The target is a nuclear transport factor 2 family protein from Cytophagales.

Target sequence: MKNSLLLASCLVLLTTTAWSQADDKQAINAVIKTLFDGMYEGDSSKVHSVFDESATMATVARNKMGEPVLRRESSMNGMLKAIGTPRKEKMTEEFWNVNIQLDGDFAQAWCDYAFYIDHTFSHCGVDAFQLYKTKDGWKIFHLADTRRKDGCNIPEEIKTKHSK

Starting minibinder sequence: REITEEEFQEIADQLVERVDDDDSAMSVARFWYRMFFFDDDDDDDDDDLEEFLEEFREYLEEARR

In silico complex, binder last:
């Protein structure tokens, strides 16, 4: 009876640690999905809900001379306004290969993406997220992306979803 | 990239209709341009974007006289 209690205590500690990490990865995956669902729906409140108040963004791309350029956004206000402005076209960001690394209340997420306007392919790249855990859940405080039209390696399921 | 008159008109009409504040309309126009008209052969130094934004600013002024 005493030995069984000690074994149960060790087992609970191990399982609670494993659940906490798995729960955090599931929550961060849900943050990413909520962001892209909000973009599709034109719901700026939904998009805003997954960002820190002072979040920043950046894009790394190449100019026509093949040189890398960095474009920075110091606030979310422009993107949130653009997402919330009604338009005829639907913006779909498909994502795959989500890789999440955790260090306590800090996380990085990395995924491949392909962006479609209605069902027309626009561009692809990587989305790289930095997040922190708050009392209200995980929040993105920096989002960087890359953009290209070739070498996308888009999964066949996604291609089929947007084929016509 | 350079956009056609048709592409410009489509974006400009939607924004004039849906965004009352001119500064907000210009901000939305910038983001929509970058989302809708990305071309990996284009110069990312914003020359084409700034031409679009200047044309849109003129369009706004005319539409709201």
């Amino acid at each position: 009876m005493k030995n069984s209690l000690l074994l149960a205590s060790c087992l609970v500690l191990l399982t609670t640690t494993a659940w906490s990490q798995a729960d955090d990865k599931q929550a961060i995956n849900a943050v990413i999905k909520t962001l892209f669902d909000g973009m599709y729906e034109g719901d700026s409140s939904k998009v805003h809900s997954v960002f820190d108040e002072s979040a920043t963004m950046a894009t790394v791309a190449r100019n026509k001379m093949g040189e890398p350029v960095l474009r920075r956004e110091s606030s979310m206000n422009g993107m949130l306004k653009a997402i919330g402005t009604p338009r005829k076209e639907k913006m779909t960001e498909e994502f795959w290969n989500v890789n999440i690394q955790l260090d306590g209340d800090f996380a990085q997420a990395w995924c491949d993406y392909a962006f479609y306007i209605d069902h027309t392919f626009s561009h692809c790249g990587v989305d790289a997220f930095q997040l922190y855990k708050t009392k209200d859940g995980w929040k993105i405080f920096h989002l960087a992306d890359t953009r290209r039209k070739d070498g996308c390696n888009i999964p066949e399921e996604i291609k089929t979803k947007h084929s016509k | 990239r350079e956009i056609t008159e048709e592409e410009f008109q489509e974006i400009a009409d939607q924004l004039v209709e849906r965004v009352d504040d001119d500064d907000s309309a210009m901000s939305v126009a910038r983001f929509w341009y970058r989302m809708f008209f990305f071309d990996d052969d284009d110069d990312d130094d914003d020359d084409d974007l700034e031409e679009f934004l200047e044309e849109f600013r003129e369009y706004l002024e005319e539409a709201r006289r």

All structures and outcomes described here are predictions from computer models, and none has been checked by experiment.

## Variant 1: M35Q

The substitution M35Q, in helix 2 of the binder, leaves predicted binding about the same. Methionine rests against target M91 and F115, both nonpolar strand residues. Glutamine is similar in length but ends in a polar amide, and it keeps only the F115 contact. Binder W32 also loses its hydrogen bond to the backbone of target A82. These losses carry no evident cost here, and the starting design remains the current lead.

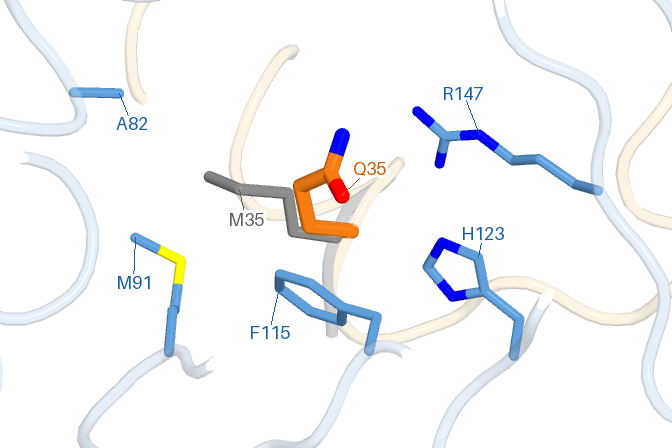
M35Q, with the old side chain in gray, the new one in orange, and target residues including M91 and F115 in blue. Each close-up shows one of several predicted models, with close polar atoms joined by dashes; some don't hold up in repeat predictions, and the text doesn't count them.

## Variant 2: D44S

The calculation is indifferent to D44S, in the binder's acidic loop. Aspartate forms a salt bridge with target R71 and lies against target N63 and V69, whereas the smaller, neutral serine finds no lasting partner. The salt bridge may be worth little, as is common where water competes for exposed charges. The substitution is not retained.

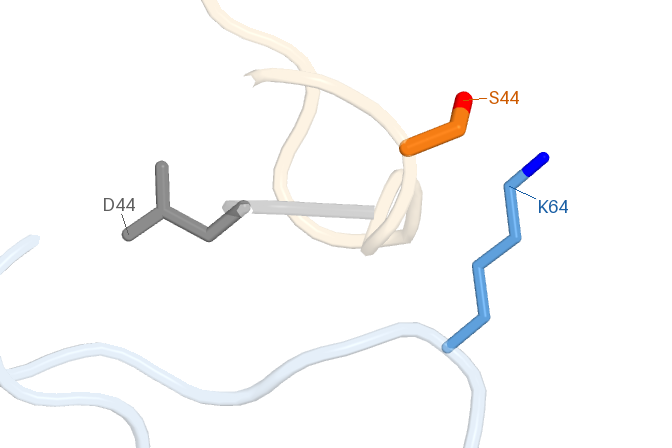
D44S near target K64, with the old binder superimposed on the new pose.

## Variant 3: D40P

With D40P, in the same loop, predicted binding is stronger. Aspartate makes a hydrogen bond to the backbone of target K149, but also brings its negative charge close to target D150. Proline gives up that bond while staying against K149, and binder D43 gains a backbone-to-backbone hydrogen bond with target K64. Relief of charge repulsion may explain the gain, as may the stiffening of the loop by the proline ring. This variant becomes the current lead.

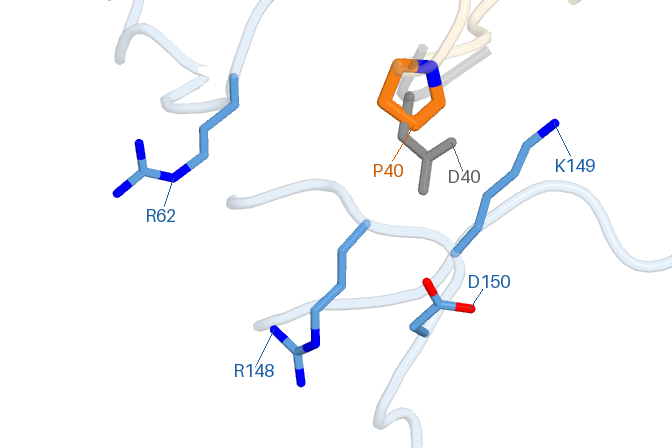
D40P with target R62, R148, K149 and D150.

## Variant 4: M35Q with P40

M35Q, repeated now that P40 is present, is disfavored by the calculation. Methionine in the current lead contacts target F115, and glutamine reaches both F115 and M91. In the loop, however, binder D43 loses its backbone hydrogen bond with target K64 and its salt bridge with target R71. Since the same substitution is neutral in the starting design, its cost seems to depend on the surrounding sequence. M35 stays.

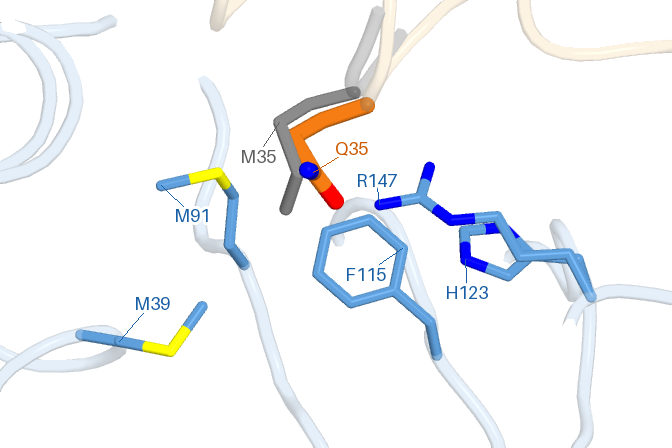
M35Q in the P40 background, near target M39, M91 and F115.

## Variant 5: F38E

Predicted binding weakens with the loop substitution F38E. The phenylalanine ring lies against target H123 and R147, while glutamate instead forms salt bridges with target R71 and R147. Although the charges are complementary, a carboxylate must shed water to pair up, and the new bridges probably do not repay the loss of the ring's broad contact. The current lead keeps F38.

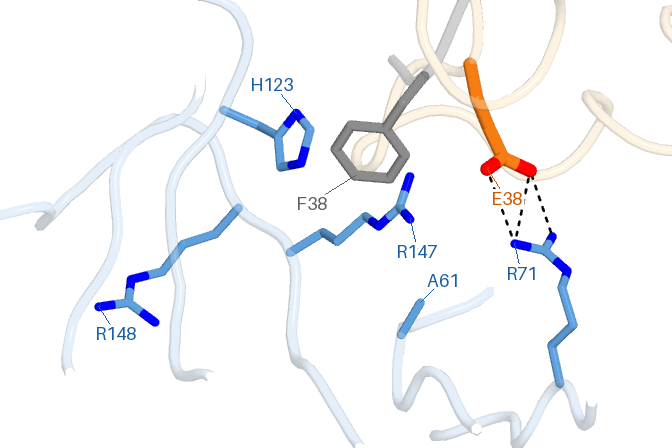
F38E among target residues including R71, H123 and R147.

## Variant 6: L15Y

L15Y, in helix 1, is strongly disfavored and is discarded. Leucine only grazes target T85, and with tyrosine the model cannot place the binder reliably, so there are no new contacts to interpret. One possibility is that L15 supports the binder's own fold in a space unsuited to a larger aromatic side chain.

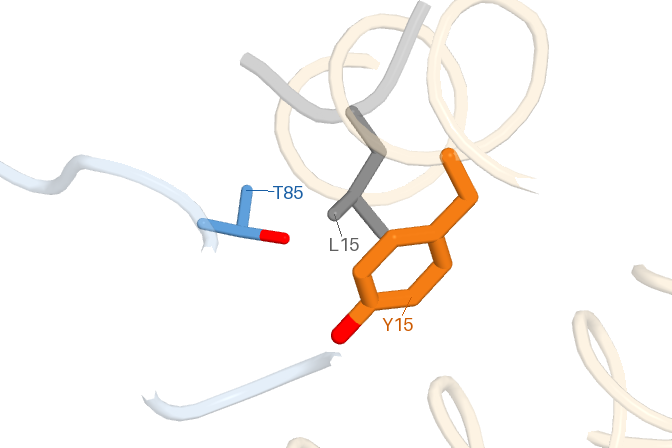
L15Y shown with target T85.

## Variant 7: F31L

Predicted binding is much weaker after F31L in helix 2. Phenylalanine sits against M79 and A82 on a target helix, but the leucine variant yields no dependable bound arrangement. Leucine is also hydrophobic, which suggests that this site needs the size or flat face of the ring as well as its nonpolar character. F31 is kept.

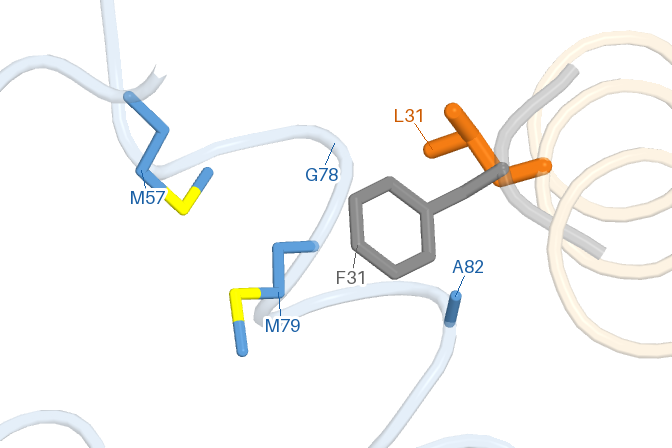
F31L with target M57, G78, M79 and A82.

## Variant 8: I11T

The calculation favors I11T, in helix 1. Isoleucine and threonine both make only glancing contact with target R87, and the gain in contact lies elsewhere, between binder P40 and target R148. Threonine preserves the branched shape while adding a hydroxyl, which may better suit a charged neighbor, but the contacts do not clearly explain the result. T11 joins P40 in the current lead.

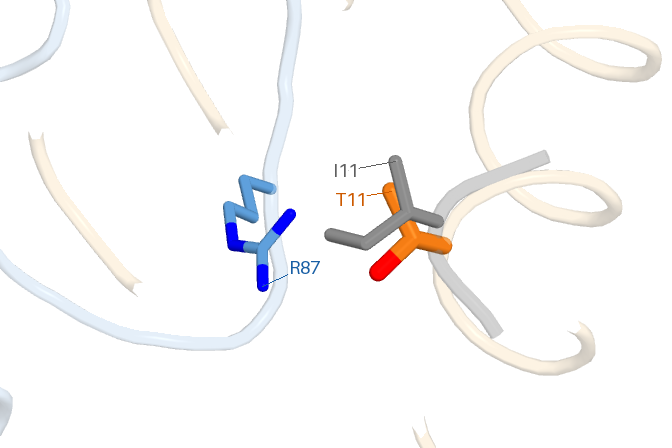
I11T beside target R87.

## Variant 9: E10Q

E10Q, in helix 1, makes no appreciable difference to predicted binding. Glutamate lies near the like charge of target E89, and neutral glutamine has no persistent target contact. Meanwhile, the backbone hydrogen bond between binder R34 and target R147 disappears. The repulsion may be mild, or its removal may be offset by that loss. The current lead is unchanged.

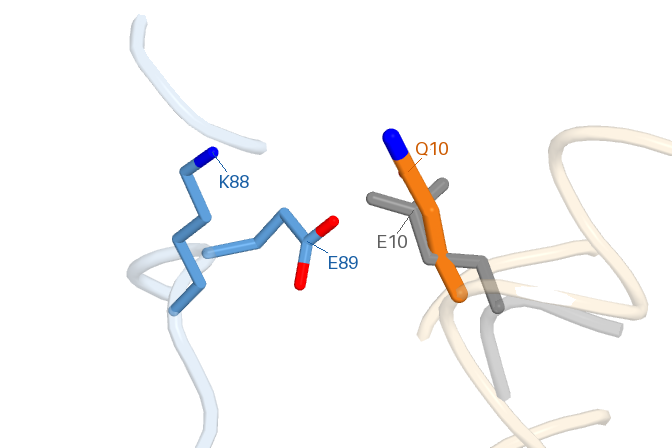
E10Q with target K88 and E89.

## Variant 10: D39Y

The loop substitution D39Y makes predicted binding far weaker. Aspartate forms a salt bridge with target K149; tyrosine can lie against that lysine but cannot complement its charge. Binder D43 also loses its contacts with target N63 and K64, and binder M35 parts from target F115. The charge pair may therefore help position the loop, a role that added contacts at binder F31 and R34 do not replace. D39 is retained.

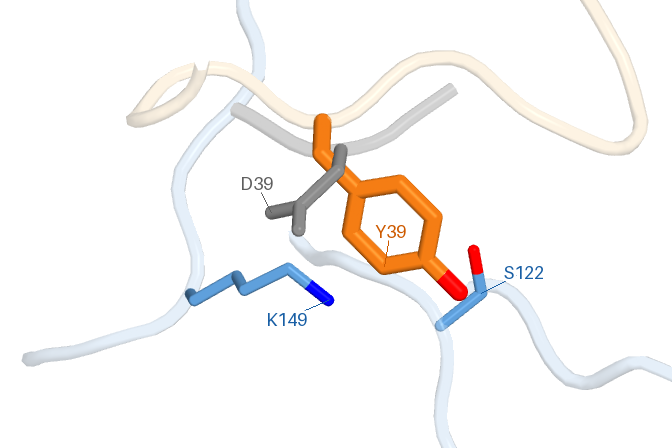
D39Y near target S122 and K149.

## Variant 11: Q14F

Q14F, in helix 1, is heavily disfavored by the calculation. Glutamine lightly brushes the target loop from P86 to E89, whereas phenylalanine skims T85 and P86. Binder R18 no longer rests on target P86, and binder W32 loses its hydrogen bond to the backbone of target A82. The rigid ring appears to disturb its neighbors while offering little in return, and it is not carried forward.

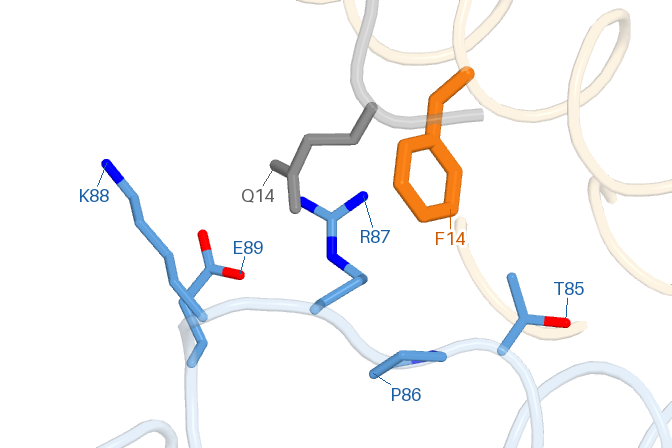
Q14F alongside the target loop from T85 to E89.

## Variant 12: F36W

Enlarging a helix 2 side chain through F36W sharply weakens predicted binding. Both rings contact target R87, E89, M91 and I117, so the local partners alone do not explain the difference. Farther away, binder D43 loses its salt bridge with target R71, and binder D45 loses its hydrogen bond to target N63. Accommodating the larger indole may shift the binder on the target. The current lead keeps F36.

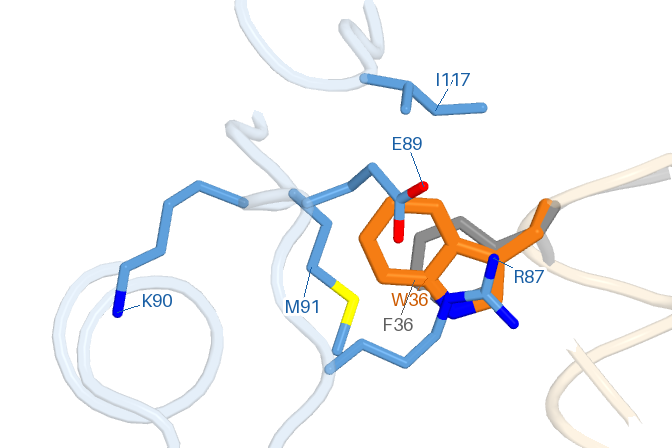
F36W among target residues including R87, E89, M91 and I117.

## Variant 13: Q14W

With Q14W in helix 1, predicted binding is much weaker. Tryptophan settles against target T85, P86 and R87, making fuller contact than glutamine does. Yet, as with phenylalanine, binder R18 loses its packing against target P86 and binder W32 its hydrogen bond to target A82. The shared pattern suggests that a ring here displaces interactions more valuable than those it adds. Q14 stays.

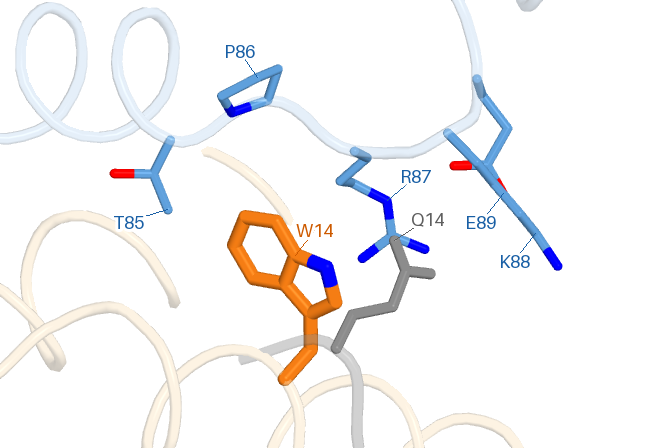
Q14W beside target residues T85 through E89.

## Variant 14: W32Y

The calculation disfavors W32Y, in helix 2. Tryptophan donates a hydrogen bond to the backbone of target A82 while resting against target T85 and R87. Tyrosine contacts A82 and R87 but does not reproduce the bond. The indole probably combines surface area and donor position in a way that the phenol cannot. A new hydrogen bond from binder S24 to target K81 does not rescue the variant, and W32 remains.

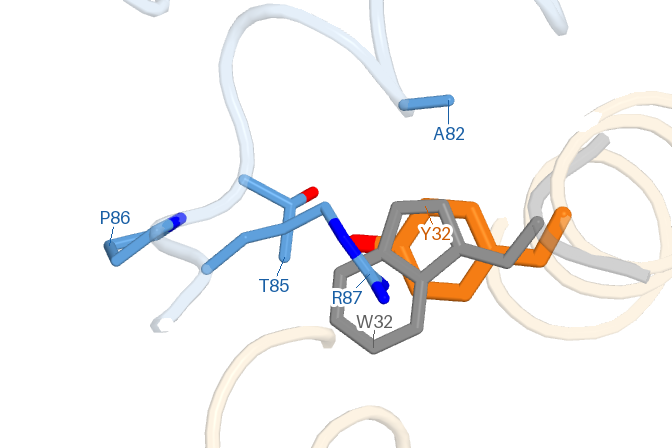
W32Y with target A82, T85, P86 and R87.

## Variant 15: D41E

D41E lengthens a loop side chain by one methylene group, and predicted binding is weaker. Aspartate makes only marginal contact with target K64 and K149. Glutamate lies against K149, but its charge also approaches target D150, and binder D43 loses its salt bridge with target R71. Repulsion and loop rearrangement are both plausible costs. The substitution is set aside.

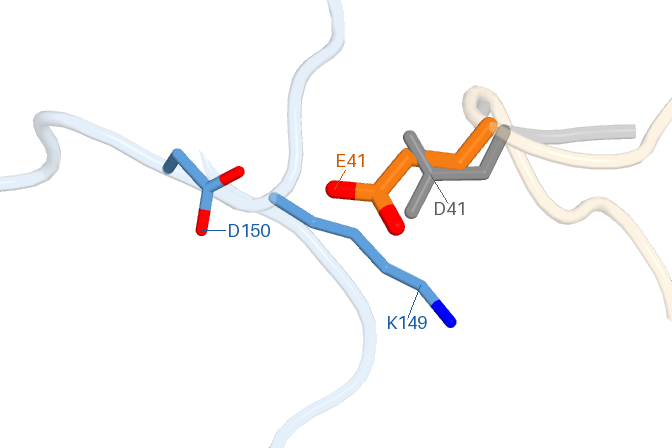
D41E near target K149 and D150.

## Variant 16: R18H

R18H, in helix 1, strengthens predicted binding. Arginine rests on target P86 and hydrogen-bonds to its backbone; histidine keeps only the packing. Nearby, binder T11 gains a hydrogen bond to target R87, binder Q14 settles against the same arginine, and binder F31 reaches target E73. A compact, mostly neutral ring may let helix 1 sit better against this positively charged target loop. The current lead now carries T11, H18 and P40.

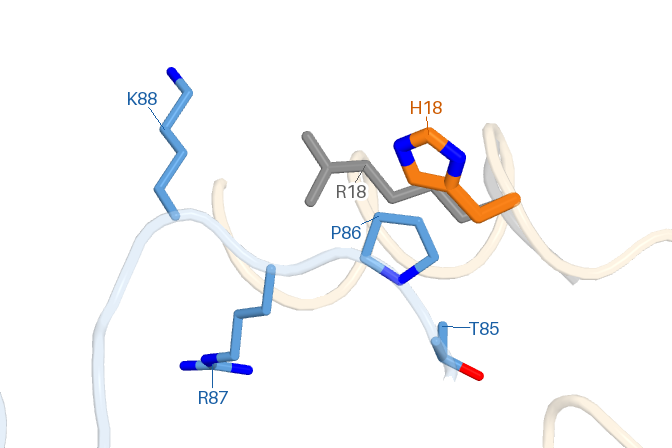
R18H with target T85, P86, R87 and K88.

## Variant 17: Q14I

The helix 1 substitution Q14I is disfavored. In the current lead, glutamine lies along target R87 and hydrogen-bonds to the backbone of target K88. Isoleucine has no side-chain group for such a bond and merely brushes target P86, while binder T11 loses its bond to R87. Together with the aromatic variants, this suggests that position 14 suits a flexible polar side chain better than a hydrophobic one. Glutamine is kept.

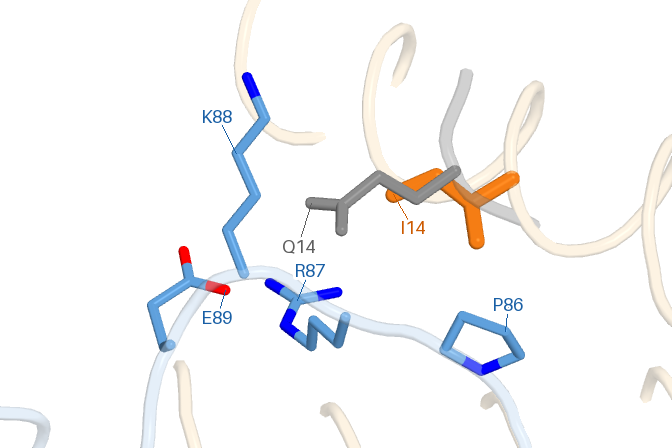
Q14I beside target P86, R87, K88 and E89.

## Variant 18: F38R

Placing a positive charge in the loop with F38R gives weaker predicted binding. The ring's contacts with target H123 and R147 give way to an arginine close to the like charges of target R71 and R147. Repulsion probably contributes, but glutamate is also disfavored here, so loss of aromatic packing is the simplest common explanation. F38 is retained.

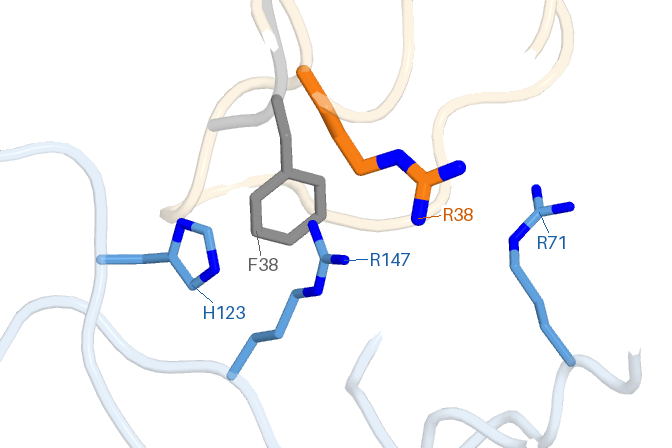
F38R with target R71, H123 and R147.

## Variant 19: D43P

Predicted binding is essentially unchanged by the loop substitution D43P. In the current lead, D43 no longer has a stable target partner. Proline nestles against target A61, R62 and N63 and makes a backbone hydrogen bond with target R71, but binder D39 loses its salt bridge with target K149. Gains and losses along the loop may cancel, and the substitution is not adopted.

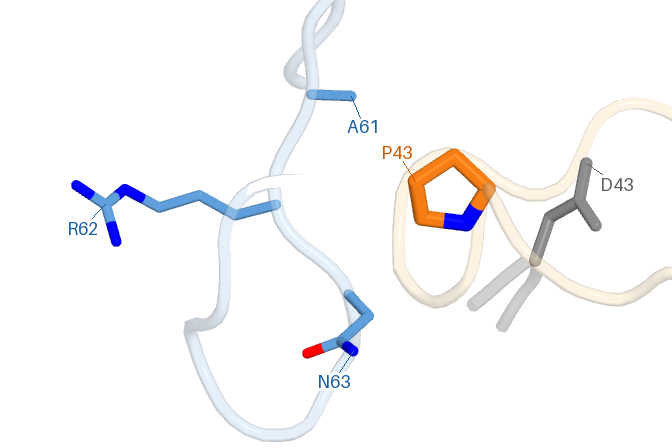
D43P near target A61, R62 and N63.

## The resulting design

The best design overall is variant 16, which combines I11T, R18H and D40P. Its predicted binding is much stronger than that of the starting design, and its interface is modeled with confidence.

Final sequence: REITEEEFQETADQLVEHVDDDDSAMSVARFWYRMFFFDPDDDDDDDDLEEFLEEFREYLEEARR

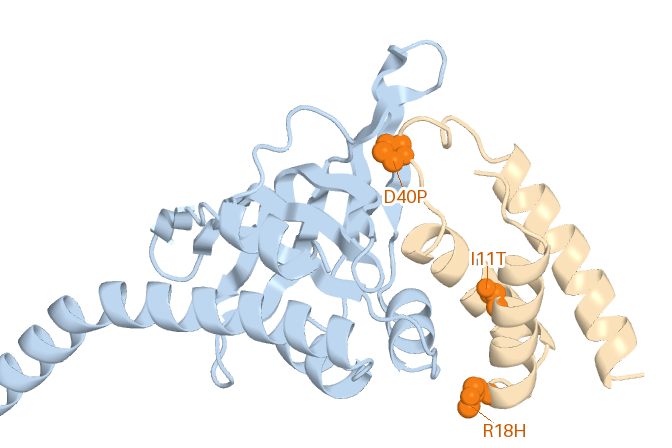
The final complex, with the target in pale blue, the binder in pale orange, and side chains that differ from the start as orange spheres.

The predictions favor a binder built around a largely aromatic face on helix 2. Binder F31 covers target G78, M79 and A82; binder W32 bonds to the A82 backbone and lies along target T85 to R87; and binder F36 meets target M91 and I117. Shape appears to matter, since even the conservative F31L, W32Y and F36W are disfavored. Binder V28 and M35 complete this face, and glutamine at 35 is at best neutral.

Along helix 1, the calculation prefers polar side chains of modest size facing target P86 to K88: threonine at 11, glutamine at 14 and histidine at 18. It disfavors hydrophobic replacements at 14, especially aromatic ones, and tyrosine in place of L15.

In the binder's loop, the predictions favor phenylalanine at 38 over either charge, aspartate at 39 to pair with target K149, and proline at 40. They argue against bringing an acidic side chain close to target D150, and against adding new contacts at the expense of the packing and hydrogen bonds already in place.